An arginine stands at one end of a largely hydrophobic, helical patch on the conjugal transfer protein TraQ from Pseudomonadota. That patch is the target for a 66-residue minibinder with three helices. All structures and binding outcomes here are computed, not measured.

Target sequence: MDISAMLVNLARDAAAVMWLALWTMGELVGTLYCGNAVLRMSRAARLPGQPPVTMGELVPVMLVGGLMYNLSVFINATWNSMGTGTIAYGPVAYATGATFGRFADAINAVLTLASIAGGYFFFKGVILLKHSVADGQNPQGGEDIVWRALVHMIGGCMLVQIADMIERFRQTMHVVW

Starting binder: MSELRKKIRKKFVKIIIKALDDKYKKYKDDDYDDYYAYKKQKAALQALLNYDGENPSLFLFKKLLN

Backbone model:
Amino acid sequence: MDISAMLVNLARDAAAVMWLALWTMGELVGTLYCGNAVLRMSRAARLPGQPPVTMGELVPVMLVGGLMYNLSVFINATWNSMGTGTIAYGPVAYATGATFGRFADAINAVLTLASIAGGYFFFKGVILLKHSVADGQNPQGGEDIVWRALVHMIGGCMLVQIADMIERFRQTMHVVW
Amino acid sequence: MSELRKKIRKKFVKIIIKALDDKYKKYKDDDYDDYYAYKKQKAALQALLNYDGENPSLFLFKKLLN
């Protein structure tokens, strides 16, 4: 087995672990968001004299929690709403040996890591979205945190699809490679 | 459930507990509701560390509500 085949196999296995880790974290965080919202409703019902808990405080948190729980579906829905199709999570195979020679595997490994980083940025965007609907207060200002959440989510899903973004750039600029 | 998924889950549970502890230190005098939520979340996550069953998300959710 040559060194190139070993690197491709390692990159494939590492990508699978990294995507699994991201989905696992999303499930945990989403469950905590939904559970905490239910817990706050239950506590308010049991303690007289507590301020009432409004649906305006709880329903958005539960919605964000559910979307976080199904993070891979949420990222794909965001990408599909941009009219661009569906995401296949996994190793990127954009560069070919015919065009990039022996560097094709290294380029695809870098693109794969970039794709996973996109998933992470999307995940952070969902956290920011939860803060914007739950807290109403933040150090950077309320409308600013919503904008940051949208940028992370839109930019994140575009980065998940970095191979498609590079191909669109190539076609738009008429660059040959 | 693969052993890899269990290891990843346990690692993230510890990370989330650490984050909760850090947040509580910073805001422990703010609101009784925040302290109550912190205690429930931490206890449920600690119980999840020892859980070997088939549905960790349901287990965590049920623990939060107890």
């Amino acid at each position: 087995m040559d060194i190139s085949a070993m690197l491709v196999n390692l990159a494939r296995d590492a990508a699978a672990v990294m995507w699994l880790a991201l989905w696992t974290m999303g499930e945990l965080v989403g469950t905590l968001y939904c559970g905490n919202a239910v817990l706050r409703m239950s506590r308010a019902a049991r303690l007289p004299g507590q301020p009432p808990v409004t649906m305006g405080e709880l329903v958005p948190v539960m919605l964000v929690g559910g979307l976080m729980y199904n993070l891979s579906v949420f990222i794909n829905a965001t990408w599909n709403s941009m009219g661009t199709g569906t995401i296949a999570y996994g190793p990127v195979a954009y560069a070919t040996g015919a065009t990039f020679g022996r560097f094709a595997d290294a380029i695809n490994a870098v693109l794969t890591l970039a794709s996973i980083a996109g998933g992470y940025f999307f995940f952070k965007g969902v956290i920011l979205l939860k803060h914007s609907v739950a807290d109403g207060q933040n150090p950077q200002g309320g409308e600013d945190i919503v904008w940051r959440a949208l940028v992370h989510m839109i930019g994140g899903c575009m980065l998940v699809q970095i191979a498609d973004m590079i191909e669109r750039f190539r076609q738009t600029m008429h660059v040959v490679w | 459930m693969s052993e890899l998924r269990k290891k990843i889950r346990k690692k993230f549970v510890k990370i989330i507990i650490k984050a909760l502890d850090d947040k509580y230190k910073k805001y422990k005098d703010d609101d009784y509701d925040d302290y109550y939520a912190y205690k429930k979340q931490k206890a449920a996550l600690q119980a999840l560390l020892n859980y070997d069953g088939e549905n960790p998300s349901l287990f965590l959710f049920k623990k939060l509500l107890n």

At the start, the binder's first helix lies along target L20, A21, T24, M25 and L28. Its second reaches target L32, L39 and the arginine, R43, while its third covers the stretch from target T31 to L39 and touches Y69. Each mutant is made from, and compared with, the best design so far, called the current lead.

Problem. What does L to F at position 45, in the binder's second helix, do?

Solution. It gives a predicted loss. Binder L45 packs against target L32, and F45 reaches L28 as well. Although some contacts appear elsewhere, binder R9 and V13 lose target L28, and binder I16 loses L32. The larger ring may be crowding the first helix away. The starting design stays the lead.

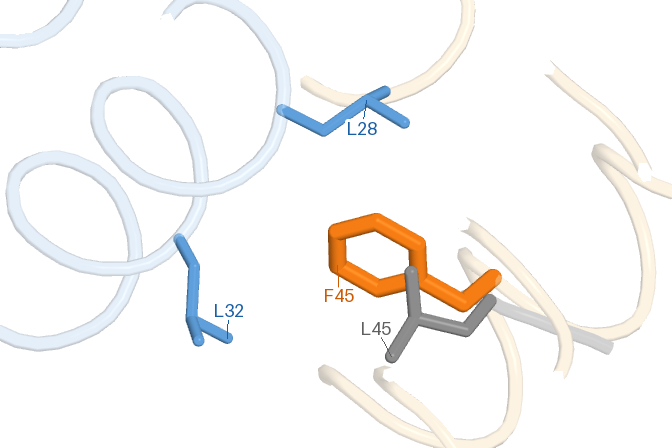
L to F at position 45 beside target L28 and L32, with the old side chain gray, the new one orange and target residues blue. In every panel, a dashed line is a polar contact in that particular model; a bond that most other predictions lack is treated as absent in the text.

Problem. How does the third helix respond to L to Q at position 60 with L to A at position 65?

Solution. The mutant comes out far behind in the prediction, with no reliable binding arrangement. In the lead, binder L60 covers target T31 and L32, and binder L65 covers V38 and L39. Making one polar and shortening the other plausibly costs hydrophobic packing, but their effects cannot be separated. Neither is kept.

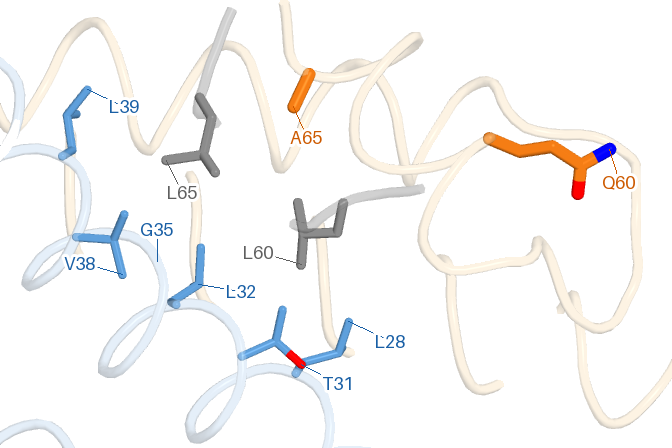
L to Q at position 60 and L to A at position 65, overlaid on the lead's pose near target T31, L32, V38 and L39.

Problem. What follows from L to Q at position 64, also in the third helix?

Solution. This is predicted to strengthen binding. Binder L64 packs against target L32 and G35, while Q64 keeps L32 and hydrogen-bonds to the backbone of T31. Binder Q41 and Y36 gain hydrogen bonds to the target's L32 backbone and R46, respectively, though binder S57 loses its bond to Y69. Glutamine may suit this spot because it can both pack and reach a polar backbone group. This mutant becomes the current lead.

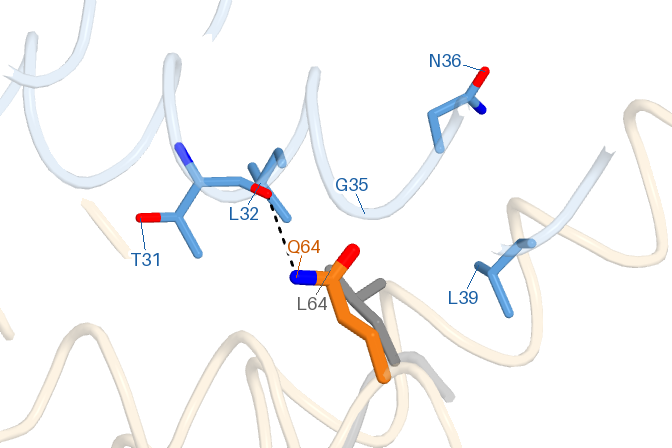
L to Q at position 64, with target T31, L32 and G35.

Problem. What about I to Y at position 8, in the first helix?

Solution. The result is a large predicted loss. Binder I8 sits against target L20, A21 and T24, whereas Y8 touches V17 and A21. The rigid ring seems to fit this spot poorly, giving up L20 and T24. Isoleucine stays.

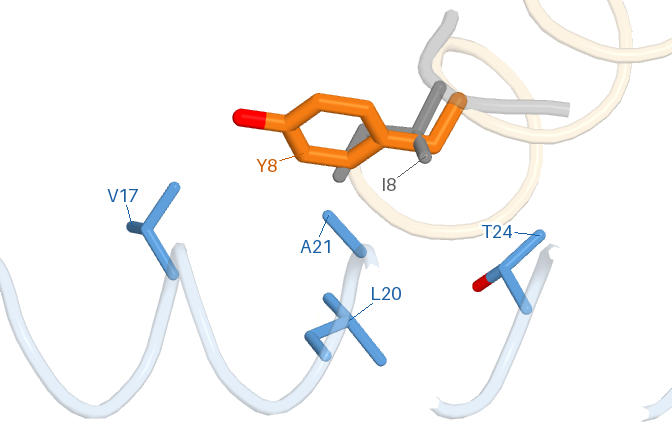
I to Y at position 8, with target V17, L20, A21 and T24.

Problem. How does I to M at position 8 compare?

Solution. Predicted binding is essentially unchanged. Binder M8 retains target L20 and A21 and trades T24 for V17, while binder F61 loses T31. Tyrosine also makes that trade, so holding L20 with an aliphatic chain may be what matters. The replacement is not adopted.

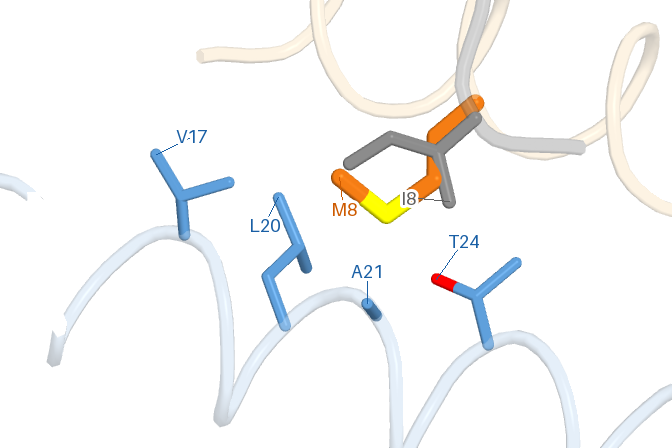
I to M at position 8, with target V17, L20, A21 and T24.

Problem. What happens when D to S at position 33 accompanies L to F at position 45?

Solution. The pair is predicted to weaken binding sharply, and the model cannot place the binder with confidence. Serine cannot make binder D33's salt bridge to target R43. However, F45, which replaces the leucine against target L32, was already unfavorable in the starting design, so the salt bridge's own worth remains uncertain. Both are dropped.

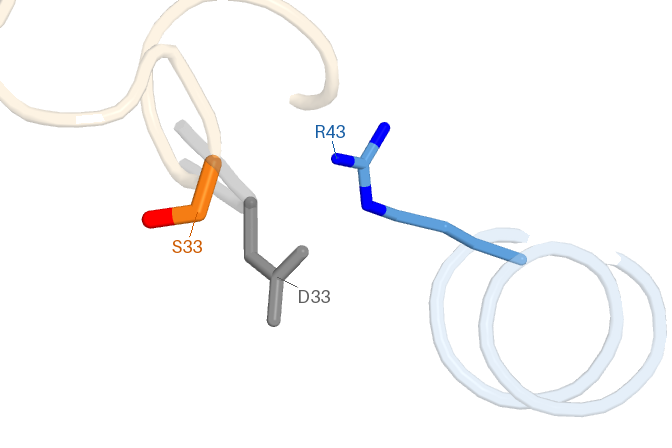
D to S at position 33, overlaid on the lead's pose beside target R43.

Problem. How does the first helix take V to F at position 13 with I to M at position 16?

Solution. This mutant falls far behind in the prediction and has no trustworthy pose. In the lead, binder V13 touches target L28, and binder I16 lies against M25, L28 and L32. Both replacements remain hydrophobic, suggesting a problem of shape, though this pair alone cannot show where. The lead stands.

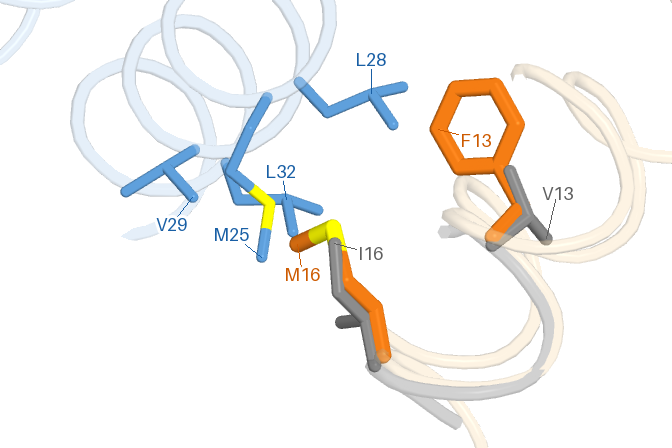
V to F at position 13 and I to M at position 16, overlaid on the lead's pose near target M25, L28 and L32.

Problem. What comes of A to Q at position 37 with L to Q at position 65?

Solution. A large predicted loss follows, with the binder's placement uncertain. Binder A37, in the second helix, and L65, near the chain's end, both pack against target L39 in the lead, and L65 also meets V38. Polar amides may be poor partners for these nonpolar groups, but neither replacement can be blamed individually. Neither is retained.

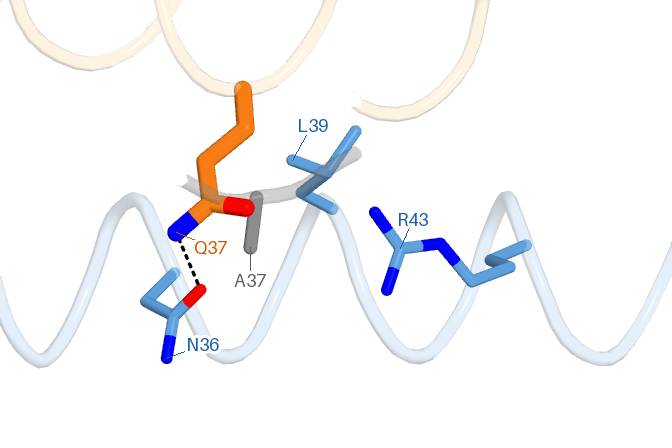
A to Q at position 37, with target N36, L39 and R43.

Problem. What is the effect of R to W at position 5, early in the first helix?

Solution. It is predicted to weaken binding greatly. Binder R5 packs against target L20, and W5 spreads across V17, L20 and A21. Meanwhile, binder L4 and I8 both lose L20, and I8 loses T24 too. The new packing apparently fails to repay the loss of arginine and its neighbors' contacts. Arginine stays.

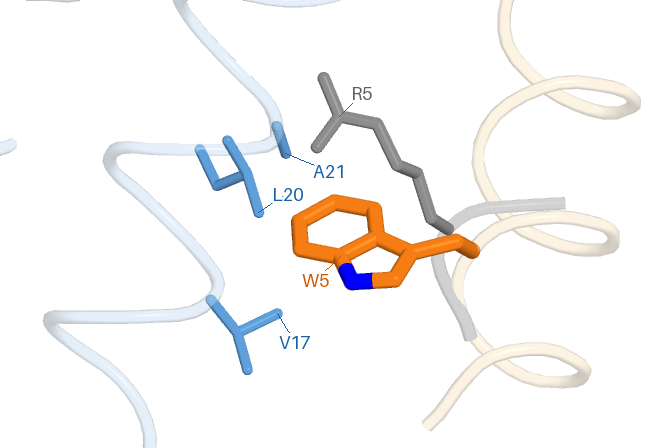
R to W at position 5, with the old binder overlaid on the new pose near target V17, L20 and A21.

Problem. What does V to F at position 13 do by itself?

Solution. It comes out far behind in the prediction, without a dependable pose. Binder V13's place against target L28 probably has too little room for a ring. This replacement is enough to account for the earlier result with M16, whose own effect stays unknown. Valine is kept.

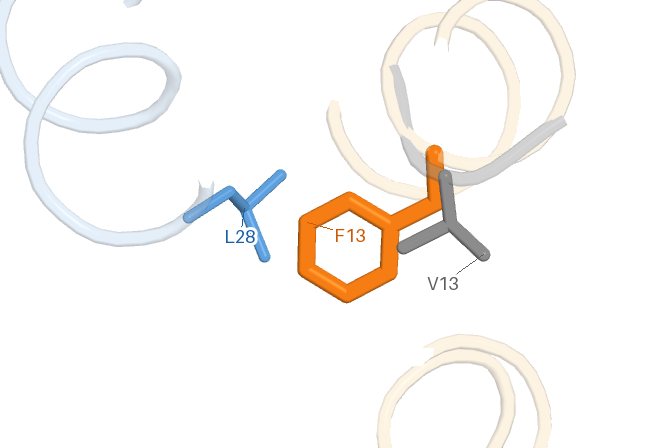
V to F at position 13, overlaid on the lead's pose beside target L28.

Problem. And R to I at position 5?

Solution. The predicted loss is large, and no convincing complex emerges. Isoleucine ought to suit binder R5's packing partner, target L20, so that contact does not explain it. Both isoleucine and tryptophan remove a flexible, positive side chain near target E27, which may be their shared cost. The lead is unchanged.

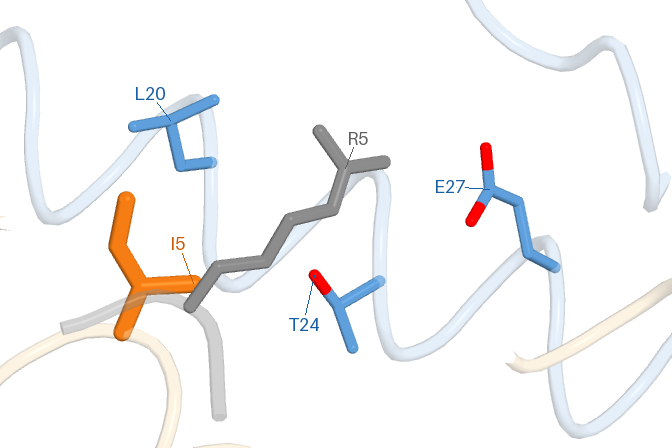
R to I at position 5, with target L20, T24 and E27.

Problem. How does V to W at position 13 fare with L to I at position 48?

Solution. Binding is predicted to weaken severely, leaving the pose in doubt. In the lead, binder V13 rests on target L28, which binder L48, in the second helix, only grazes. Tryptophan is bulkier still than phenylalanine, so crowding at position 13 is a likely cause, although I48 may contribute. Both are set aside.

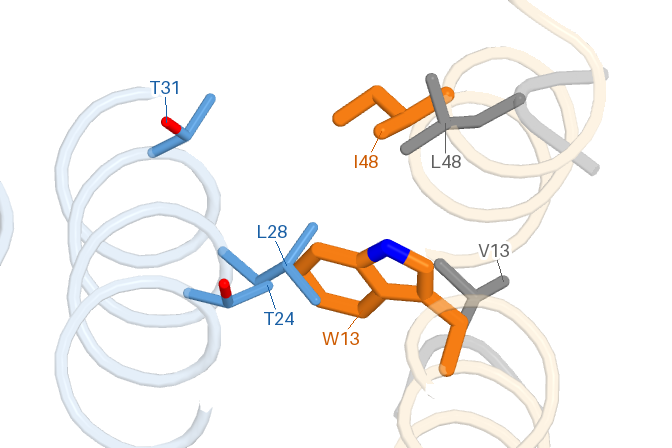
V to W at position 13 and L to I at position 48, overlaid on the lead's pose near target T24, L28 and T31.

Problem. What does L to M at position 65 change?

Solution. The mutant is about level in the prediction. Binder M65 preserves leucine's packing on target V38 and L39 and adds G35, but binder Q64 loses its T31 hydrogen bond and L32 contact. These changes may offset each other. The lead keeps leucine.

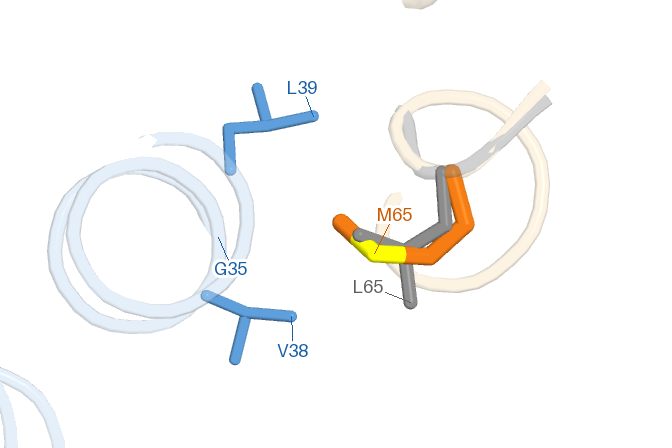
L to M at position 65, with target G35, V38 and L39.

Problem. What results from Q to H at position 41 with L to I at position 65?

Solution. The pair comes out behind in the prediction. Binder Q41, in the second helix, hydrogen-bonds to the target's L32 backbone and packs against L32, N36 and L39. H41 bonds and packs only with N36. Binder I65 holds target V38 but lets go of L39, and binder F61 loses T31. Thinner coverage of the target's leucines may be responsible, through either replacement or both. Neither goes forward.

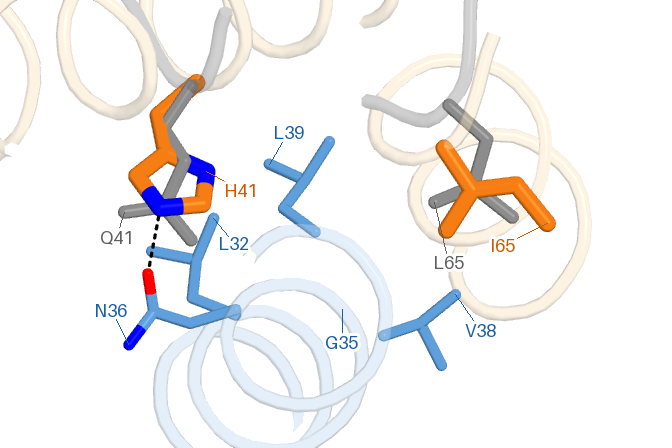
Q to H at position 41 and L to I at position 65, with target L32, N36, V38 and L39.

Problem. How about M to Q at position 1 with F to N at position 12?

Solution. Together they give a predicted gain. Binder M1, at the chain's tip, only brushes target L20, and Q1 has no lasting contact. In the first helix, binder F12 packs against target A21, T24 and M25, while N12 keeps M25 and hydrogen-bonds to the A21 backbone. Binder I15 gains target M25, Q64 regains G35 and S57 recovers its bond to Y69, though F61 loses T31. A small amide may let the helix settle more closely, but N12 is not tested alone. Both replacements enter the current lead.

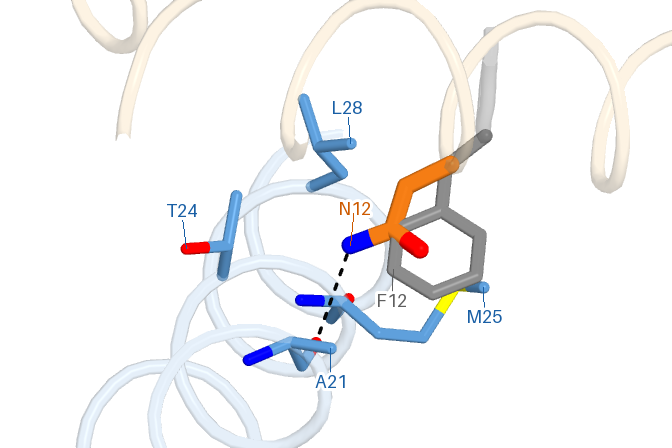
F to N at position 12, with target A21, T24 and M25.

Problem. What does A to D at position 37 do alongside L to I at position 65?

Solution. There is no clear predicted change. Binder A37 only skims target N36 in this lead, whereas D37 packs against it and forms salt bridges to target R40 and R43. Binder D34 also pairs with R40. Binder I65 keeps target V38 but exchanges L39 for G35, and binder F61 loses C34. The added charge pairs may balance the lost packing, or be too exposed to water to count for much. Neither replacement is kept.

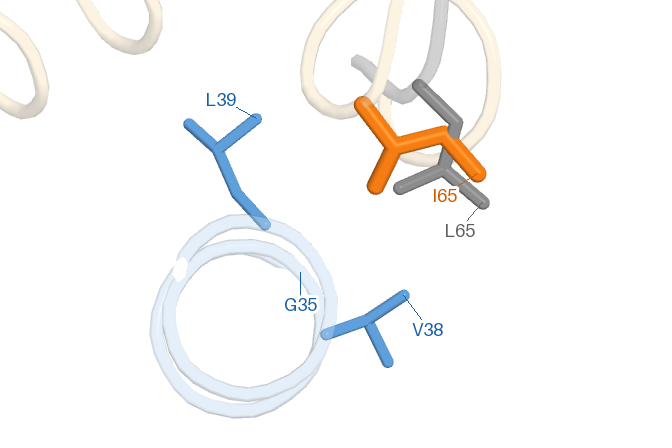
L to I at position 65, with target G35, V38 and L39.

The best design overall carries M to Q at position 1, F to N at position 12 and L to Q at position 64. It comes out far ahead of the start in the prediction, with a confidently modelled interface.

Final binder: QSELRKKIRKKNVKIIIKALDDKYKKYKDDDYDDYYAYKKQKAALQALLNYDGENPSLFLFKKQLN

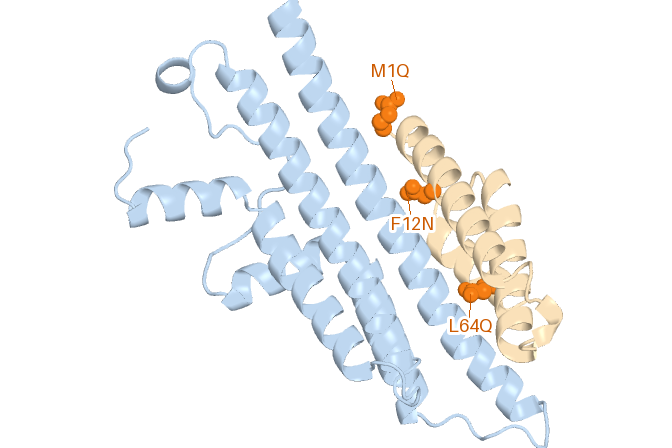
The final complex, with the target pale blue, the binder pale orange and side chains that differ from the start as orange spheres.

Against this target, the predictions favor closely fitting aliphatic side chains along the hydrophobic patch. Binder position 8 takes isoleucine or methionine against target L20 and A21, and valine at 13 and leucine at 45 suit L28 and L32, respectively. Position 65 takes leucine or methionine over target V38 and L39. Binder I16, L60 and F61 also carry the modelled packing, though none is tested alone.

The favored polar residues are glutamine at 64 and, with Q1 present, asparagine at 12. Each can reach the target's backbone, although Q64's hydrogen bond is absent from the final model. The predictions also favor keeping binder R5, which there pairs with target E27, and, less certainly, D33 opposite target R43 and Q41 against target L32. They argue against aromatic rings at binder positions 8, 13 and 45, hydrophobic replacements at 5, and combinations that strip nonpolar cover from target L32 and L39.